# Fitting a nanobody to toxin RelG

A tryptophan, the only one in this site on toxin RelG, sits on a strand near the start of the chain. Beside it, helices offer leucines and a tyrosine, bordered by glutamates and lysines. Our binder is a nanobody aimed at this mixed surface.

Target sequence: MIDIEWTEEALEDLNNLDKTVGKRILKKYTWLSLSFENIIPEPLSGEFEGTYKLRVGAWRIIYTFEKETILIRHVGHRRDVYKI

Starting nanobody: EVQLVESGGGLVQPGGSLRLSCAASGFTFSRSWMSWVRQAPGKGLEWIGRILLHDFTLYNPSLKSLVTISRDNSKNTLYLQMNSLRAEDTATYYCARDDPYLASPGSGLRGLDYWGQGTTVTVSS

Here is the predicted structure of the unmutated complex.
């Protein structure tokens, strides 16, 4: 099991999701903590180098990984999450 | 000031059900992650479960069939429903606030920053 922390921005993103989507994100968050060592991280490129994405349907969890800790930076729809 | 006050404890017969309440004040309850924890006489703390944003719940696997955590944000109140109670469920039950910046799924007691004083449940014939 790996430690996962949330930025203030990511918690605000989560809070602003509707309940159904929010629960799907939180279910994936739970799974990520338990399964991270078996995951092939999916890196971003360009302006987002050093970050990774986790897909939840049309939604994305954007994270960085340092010192054995996952830091969730943003959560959003794939259309929107890369514009910030 | 953050305050958490548990209530609803008491004597219940084996096989019975009980609903505990935790009245919260001094913080934004609806945006907070909250946990229930118990301590049987002479035993250590046992994390029961937590409720996150969007009423998403996580449970201690050994207890998940026996308990349900819910909340009512309009009343700033957290609930623990317990069913099919047994003598080993005799304990003091605490509510606690999770720090979401430190909490991980299955982390149990890590990140609990404010605790209530507890309410005692006794399961006995």
């Amino acid at each position: 099991m790996i430690d996962i922390e949330w930025t203030e921005e990511a918690l605000e993103d989560l809070n602003n999701l509707d309940k159904t989507v929010g629960k799907r994100i939180l279910k994936k968050y739970t799974w990520l903590s338990l399964s991270f060592e078996n995951i092939i991280p999916e890196p971003l490129s360009g302006e987002f180098e050093g970050t990774y994405k986790l897909r939840v349907g049309a939604w994305r969890i954007i994270y960085t990984f340092e010192k054995e800790t996952i830091l969730i930076r943003h959560v959003g729809h794939r259309r929107d999450v890369y514009k910030i | 000031e953050v305050q958490l006050v548990e209530s609803g404890g008491g004597l219940v017969q084996p096989g019975g059900s009980l609903r505990l309440s935790c009245a919260a004040s001094g913080f934004t309850f609806s945006r907070s992650w909250m946990s229930w924890v118990r301590q049987a006489p002479g035993k250590g703390l046992e994390w029961i479960g937590r409720i996150l944003l969007h009423d998403f719940t996580l449970y201690n696997p050994s207890l998940k069939s026996l308990v349900t955590i819910s909340r009512d944000n309009s009343k700033n109140t957290l609930y623990l429903q317990m069913n099919s109670l047994r003598a080993e469920d005799t304990a003091t039950y605490y509510c606690a606030r999770d720090d979401p910046y430190l909490a991980s799924p299955g982390s149990g007691l890590r990140g609990l920053d404010y605790w209530g004083q507890g309410t005692t449940v006794t399961v006995s014939s």

Every structure and outcome here is a computational estimate, and none has been measured. Residues are numbered sequentially along each chain, without an antibody numbering scheme.

At the start, CDR1 lays Trp33 against the target's Trp6 and Tyr29. CDR2 covers the helices, largely with hydrophobic side chains, while CDR3 reaches the strand and pairs Arg110 with the target's Asp3. Each mutant is built from the best design so far, the incumbent, and compared with it.

## 1. H54F and D99N

Together, H54F in CDR2 and D99N in CDR3 are predicted to stabilize the complex, and this mutant becomes the incumbent. His54 lies against the target's Leu14, Lys19 and Gly22 and hydrogen-bonds to the Leu14 backbone. Phenylalanine gives up that bond but extends to the target's Leu26 and Lys23, taking over the latter from the binder's Phe56.

Position 99 makes no lasting contact in either form. Broader nonpolar packing is a plausible explanation, although we cannot separate the swaps.

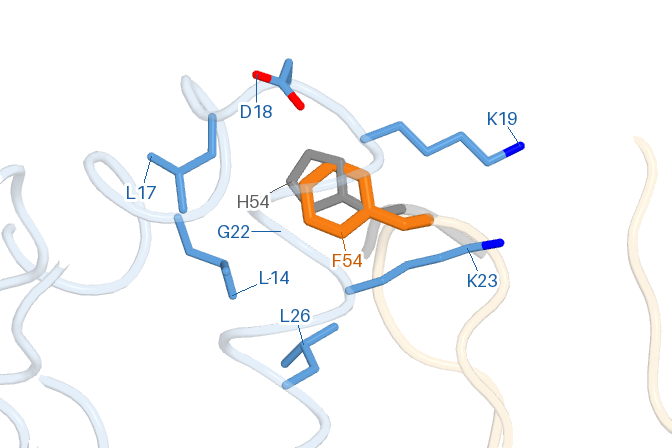
H54F is shown with the old side chain gray, the new one orange, and target residues, including Leu14, Lys23 and Leu26, blue. In every panel, a dashed line is a polar contact in that particular model; only those that persist from model to model count as bonds in the text.

## 2. S104D

The CDR3 swap S104D ranks worse, so the incumbent stays. Serine hydrogen-bonds to the target backbone at Ile2 and Ile4 and rests against Asp3. Aspartate loses those bonds and brings a negative charge close to that same Asp3, so repulsion probably adds to the cost.

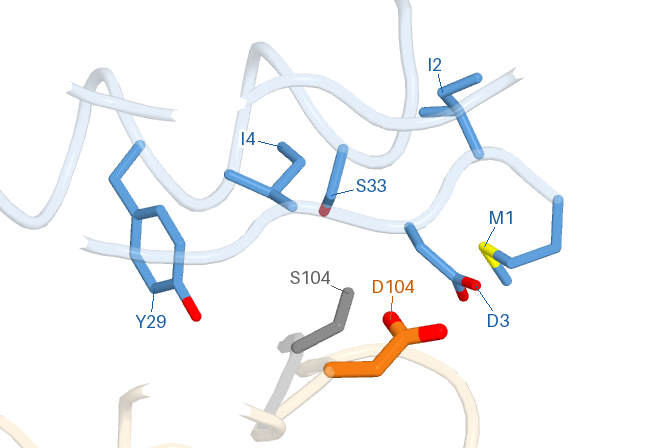
S104D is shown with target residues Ile2, Asp3 and Ile4.

## 3. L58R

L58R, in CDR2, is expected to reduce affinity sharply and is dropped. Leucine only grazes the target's Thr30, yet with arginine the nanobody can no longer be placed reliably. So light a contact does not explain the loss, though a long, charged side chain may be hard to accommodate here.

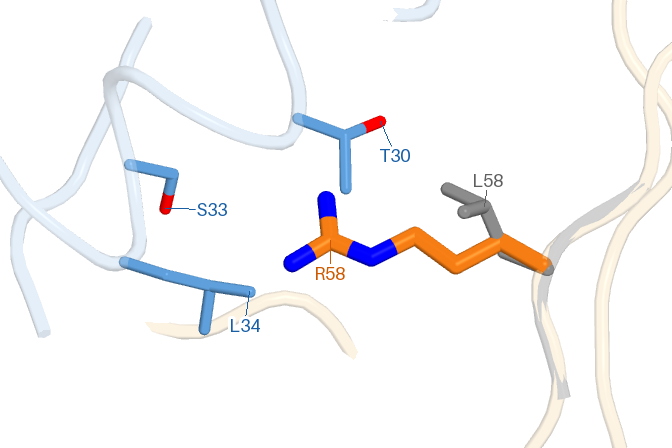
L58R is laid onto the earlier design's pose, beside target residues Thr30, Ser33 and Leu34.

## 4. F54H, F56Y and A103G

Combining F54H and F56Y in CDR2 with A103G in CDR3 is predicted to be harmful, and none is kept. His54 recovers its backbone bond but lets go of the target's Lys23 and Leu26. Tyr56 picks up that lysine, and Gly103, like alanine, only brushes the target. The result fits a preference for phenylalanine at 54, without isolating it.

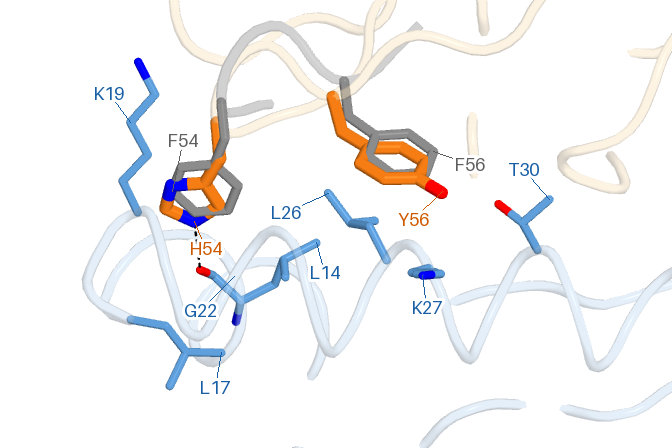
F54H and F56Y appear among target residues including Leu14, Leu26 and Lys27.

## 5. F56Y, A103T and S107P

With F56Y, A103T and S107P, the ranking is essentially unchanged, and we keep the incumbent. Tyr56 adds the target's Lys23 to its neighbors, Thr103 makes a hydrogen bond through its backbone to the target's Tyr29, and Pro107 in CDR3 meets the target's Met1. Meanwhile, the binder's Ser104 loses its bond to the target's Ile2. Extra contacts, we see, need not add up to a better design.

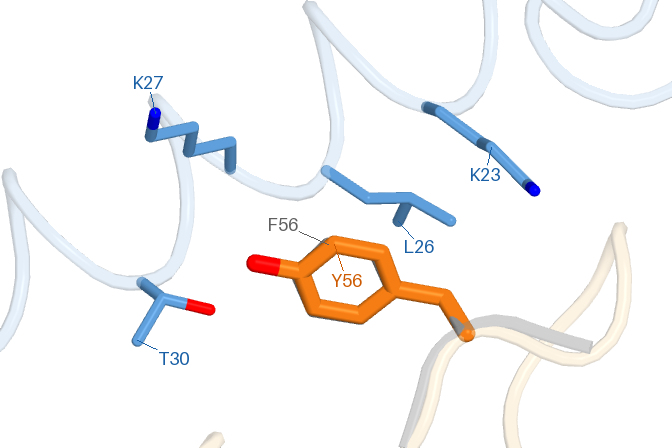
F56Y is drawn with target residues Lys23, Leu26, Lys27 and Thr30.

## 6. W33S, F54L and L58D

The mutant carrying W33S, F54L and L58D ranks far worse and is set aside. It has no dependable pose, so we can only consider what is removed: the indole against the target's Trp6 and Tyr29, the phenyl ring against its helices, and a leucine near its Thr30. Lost aromatic packing could be responsible, as could a charge at 58, where arginine also fares badly.

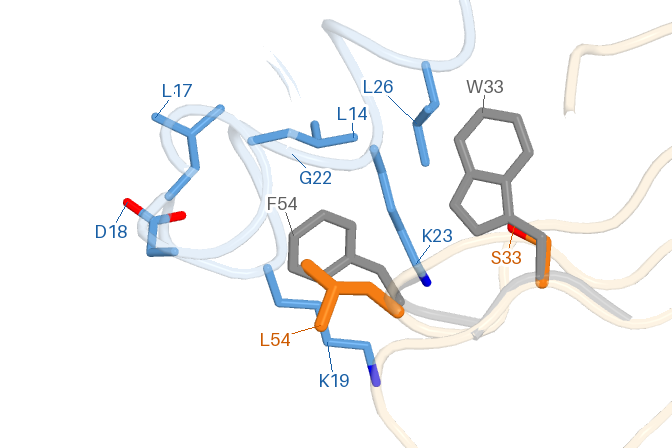
F54L and W33S are laid onto the earlier design's pose, with target residues including Leu14, Gly22 and Leu26.

## 7. A103N

On its own, A103N is predicted to be harmless but no improvement, so alanine stays. Alanine skims the target's Ile4, Glu5 and Tyr29, whereas asparagine skims only Glu5. The binder's Ser104 also loses its bond to the target's Ile4, at no evident cost. Position 103 seems tolerant, perhaps because it is so loosely engaged.

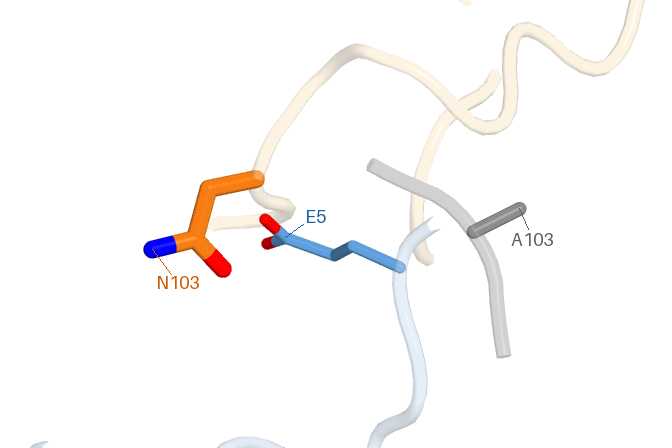
A103N is shown near the target's Glu5, with the old binder laid onto the new pose.

## 8. R31Y

In CDR1, R31Y is predicted to destabilize the complex, and arginine is retained. Arg31 forms a salt bridge with the target's Glu12 and leans on its Asn15. Tyrosine finds no lasting partner, and the bond from the binder's Ser104 to the target's Ile2 also disappears. The likely lesson is that a neutral ring cannot stand in for this charge pair.

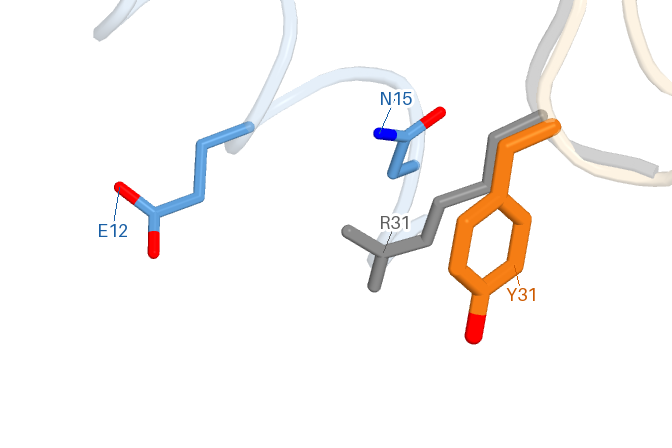
R31Y appears beside target residues Glu12 and Asn15.

## 9. G106F

G106F, in CDR3, is expected to enhance affinity, giving us a new incumbent. Glycine scarcely reaches the target's Met1, while phenylalanine settles against Met1, Thr30 and Leu34. The binder's Ser104 loses its bond to the target's Ile2, but covering this largely nonpolar patch apparently more than compensates. Here the gain belongs to a single swap.

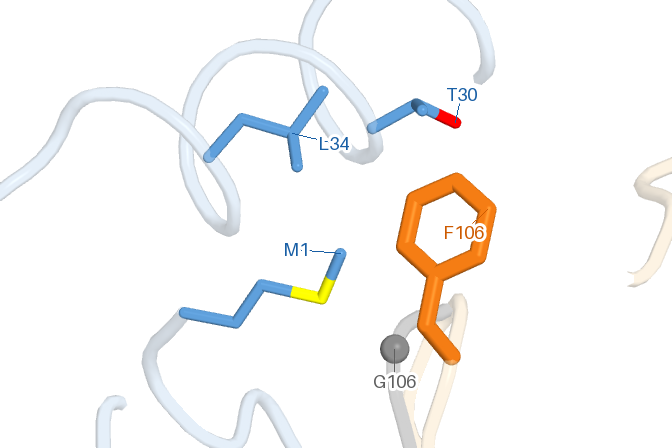
G106F is shown with target residues Met1, Thr30 and Leu34.

## 10. F54I and F106L

Pairing F54I with F106L is predicted to be very harmful, so both phenylalanines remain. Their rings cover the target patches around Leu14 and Leu34, respectively, and without them no trustworthy pose emerges. The replacements are still hydrophobic, which suggests that size or flat shape matters at one or both positions.

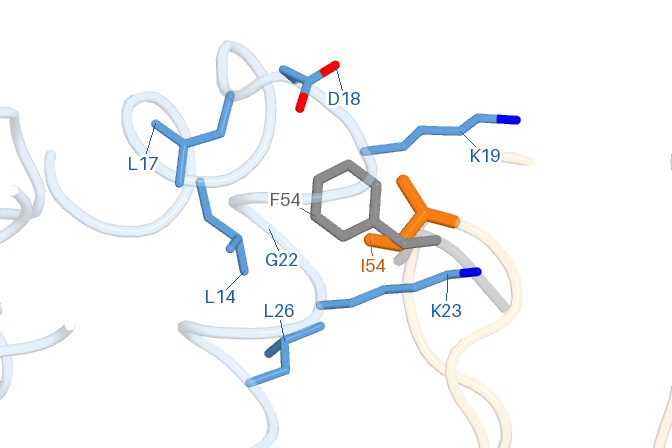
F54I is drawn among target residues including Leu14, Lys19, Gly22 and Leu26.

## 11. Y101R and S104G

The CDR3 pair Y101R and S104G ranks better and is carried forward. Tyr101 lies against the target's Thr7, Glu8 and Leu11. Arginine keeps the Leu11 contact and forms a salt bridge with Glu8, a natural use of its hydrocarbon stem and charged tip.

Gly104 bonds backbone to backbone with the target's Ile4, and the binder's Pro100 now does likewise with Trp6. The binder's Trp33 and Phe56 also gain contacts with the target's Leu26 and Thr30, respectively. Both charge pairing and a closer fit along the strand may contribute.

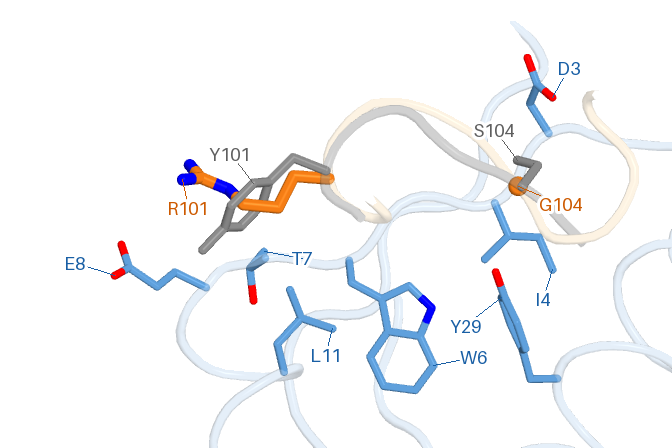
Y101R and S104G appear with target residues including Ile4, Trp6, Glu8 and Leu11.

## 12. A103K and F106G

A103K with F106G is expected to reduce affinity, and the incumbent stands. Lys103 makes only glancing contact with the target's Glu5. Gly106 gives up the ring's packing against the target's Thr30 and Leu34 and merely brushes Ser33. Since this reverses the gain of mutant 9, the missing ring is the likelier cause.

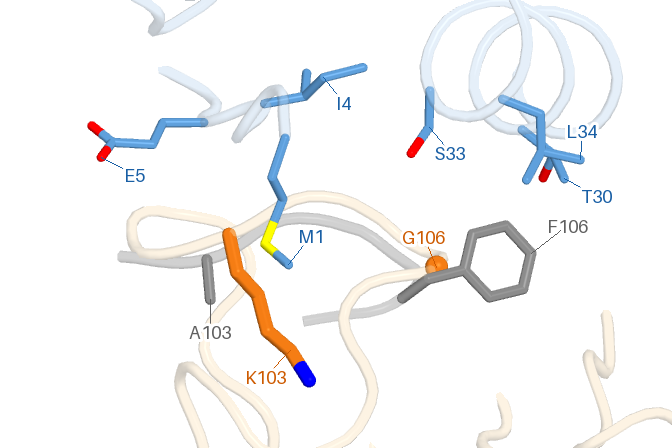
F106G and A103K are shown with target residues including Glu5, Thr30 and Leu34.

## 13. D98A, A103K and G104S

The CDR3 swaps D98A, A103K and G104S are predicted to be helpful together, and all enter the incumbent. Lys103 now reaches the target's Thr69, Ser104 keeps the backbone bond to its Ile4, and position 98 has no regular partner before or after.

The loop also redistributes its contacts. The binder's Pro105 leaves the target's Tyr29, Thr30 and Ser33 for Met1, while Phe106 spreads onto Tyr29 and Ser33. A better-seated ring may explain the gain, but no single swap can claim it.

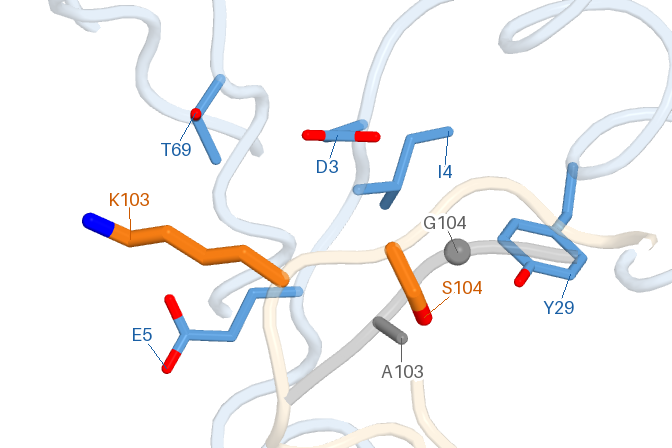
A103K and G104S are drawn with target residues including Ile4, Tyr29 and Thr69.

## 14. F56Y and R101Y

F56Y plus R101Y is predicted to destabilize the complex greatly, so neither is adopted. Tyr56 loses the target's Lys23, and Tyr101 holds neither the Glu8 salt bridge nor the Leu11 contact. The binder's Pro100 comes away from the target's Trp6, and new bonds from Lys103 to the target's Ile4 and Glu5 do not make up the difference. Because mutant 5 tolerates F56Y, suspicion falls mainly on losing arginine.

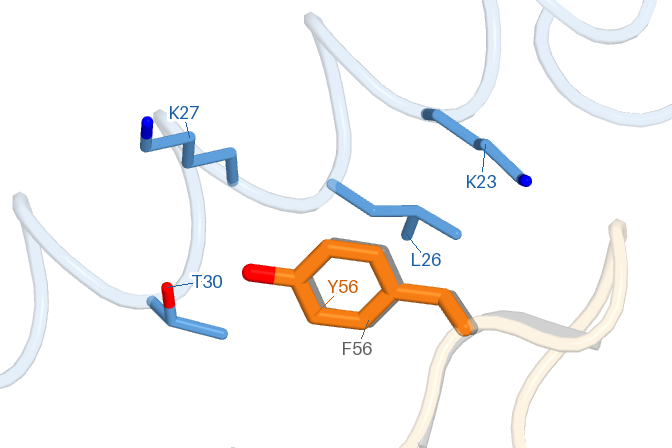
F56Y appears beside target residues Lys23, Leu26, Lys27 and Thr30.

## 15. L53G and P100T

With L53G in CDR2 and P100T in CDR3, the design ranks far worse and is discarded. In the incumbent, Leu53 covers the target's Leu14 and Asn15, and Pro100 sits against its Trp6 and Leu11. The mutant has no reliable placement. Removing a leucine and proline's constraining ring may cost both packing and loop rigidity, but we cannot apportion the loss.

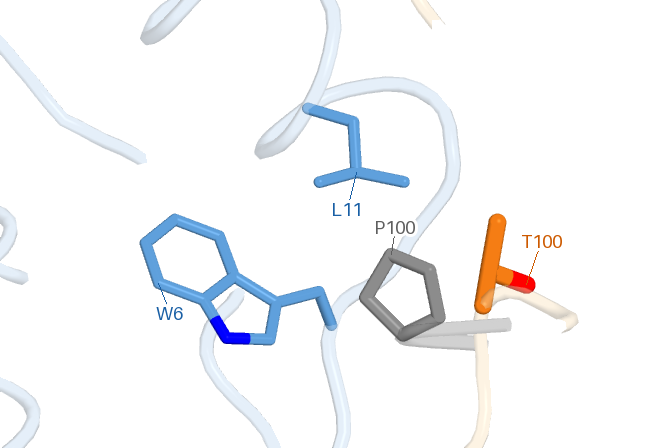
P100T is shown with target residues Trp6 and Leu11.

## 16. K103Y and F106K

K103Y and F106K together are expected to reduce affinity substantially, leaving the incumbent in place. Tyr103 trades the target's Thr69 for Tyr29, Thr30 and Ser33, part of the surface that Phe106 covers in the incumbent. Lys106 retains only the target's Met1. Elsewhere, the binder's Trp33 loses its packing against the target's Trp6, and Pro100 its bond there. A ring at 103 apparently cannot make up for replacing the one at 106 with a charge.

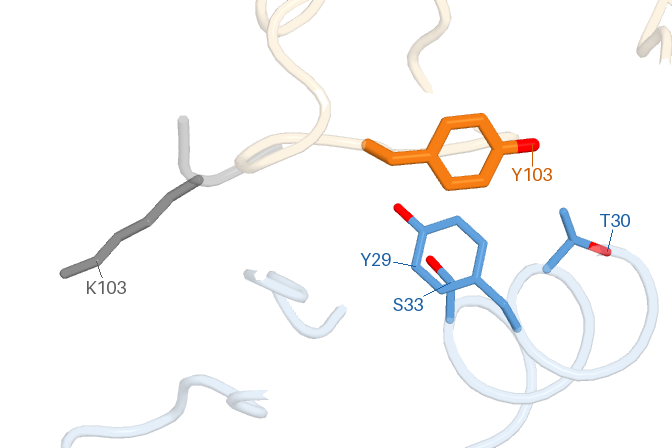
K103Y is drawn with target residues Tyr29, Thr30 and Ser33, with the old binder laid onto the new pose.

## What RelG wants from a binder

The best design overall is mutant 13, which ranks far better than the start and has a confidently predicted interface. It carries H54F, D98A, D99N, Y101R, A103K and G106F, with position 104 back at serine.

Final nanobody: EVQLVESGGGLVQPGGSLRLSCAASGFTFSRSWMSWVRQAPGKGLEWIGRILLFDFTLYNPSLKSLVTISRDNSKNTLYLQMNSLRAEDTATYYCARANPRLKSPFSGLRGLDYWGQGTTVTVSS

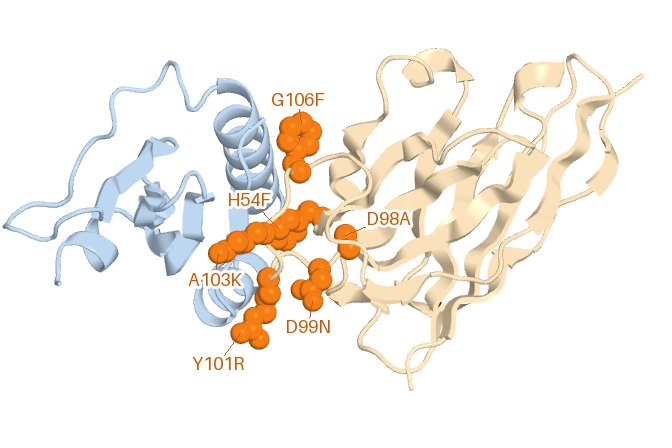
The whole final complex shows the target in pale blue and the binder in pale orange, with side chains that differ from the start as orange spheres.

The predictions favor aromatic rings on the target's helices: Phe54 beside Leu14 and Leu26, and Phe106 beside Thr30 and Leu34, though only the latter is tested alone. The binder's Trp33, Leu52, Leu53, Phe56 and Pro100 complete the hydrophobic face, while the backbones of Pro100 and Ser104 engage the target's strand.

They also favor arginines facing the target's acids, with Arg31 at Glu12 and Arg101 at Glu8, alongside the untested pairing of Arg110 with Asp3. Binder position 103 appears more forgiving. They disfavor an acid at 104, a charge at 58, tyrosine in place of the paired arginines, and combinations that strip rings or bulk from the hydrophobic face.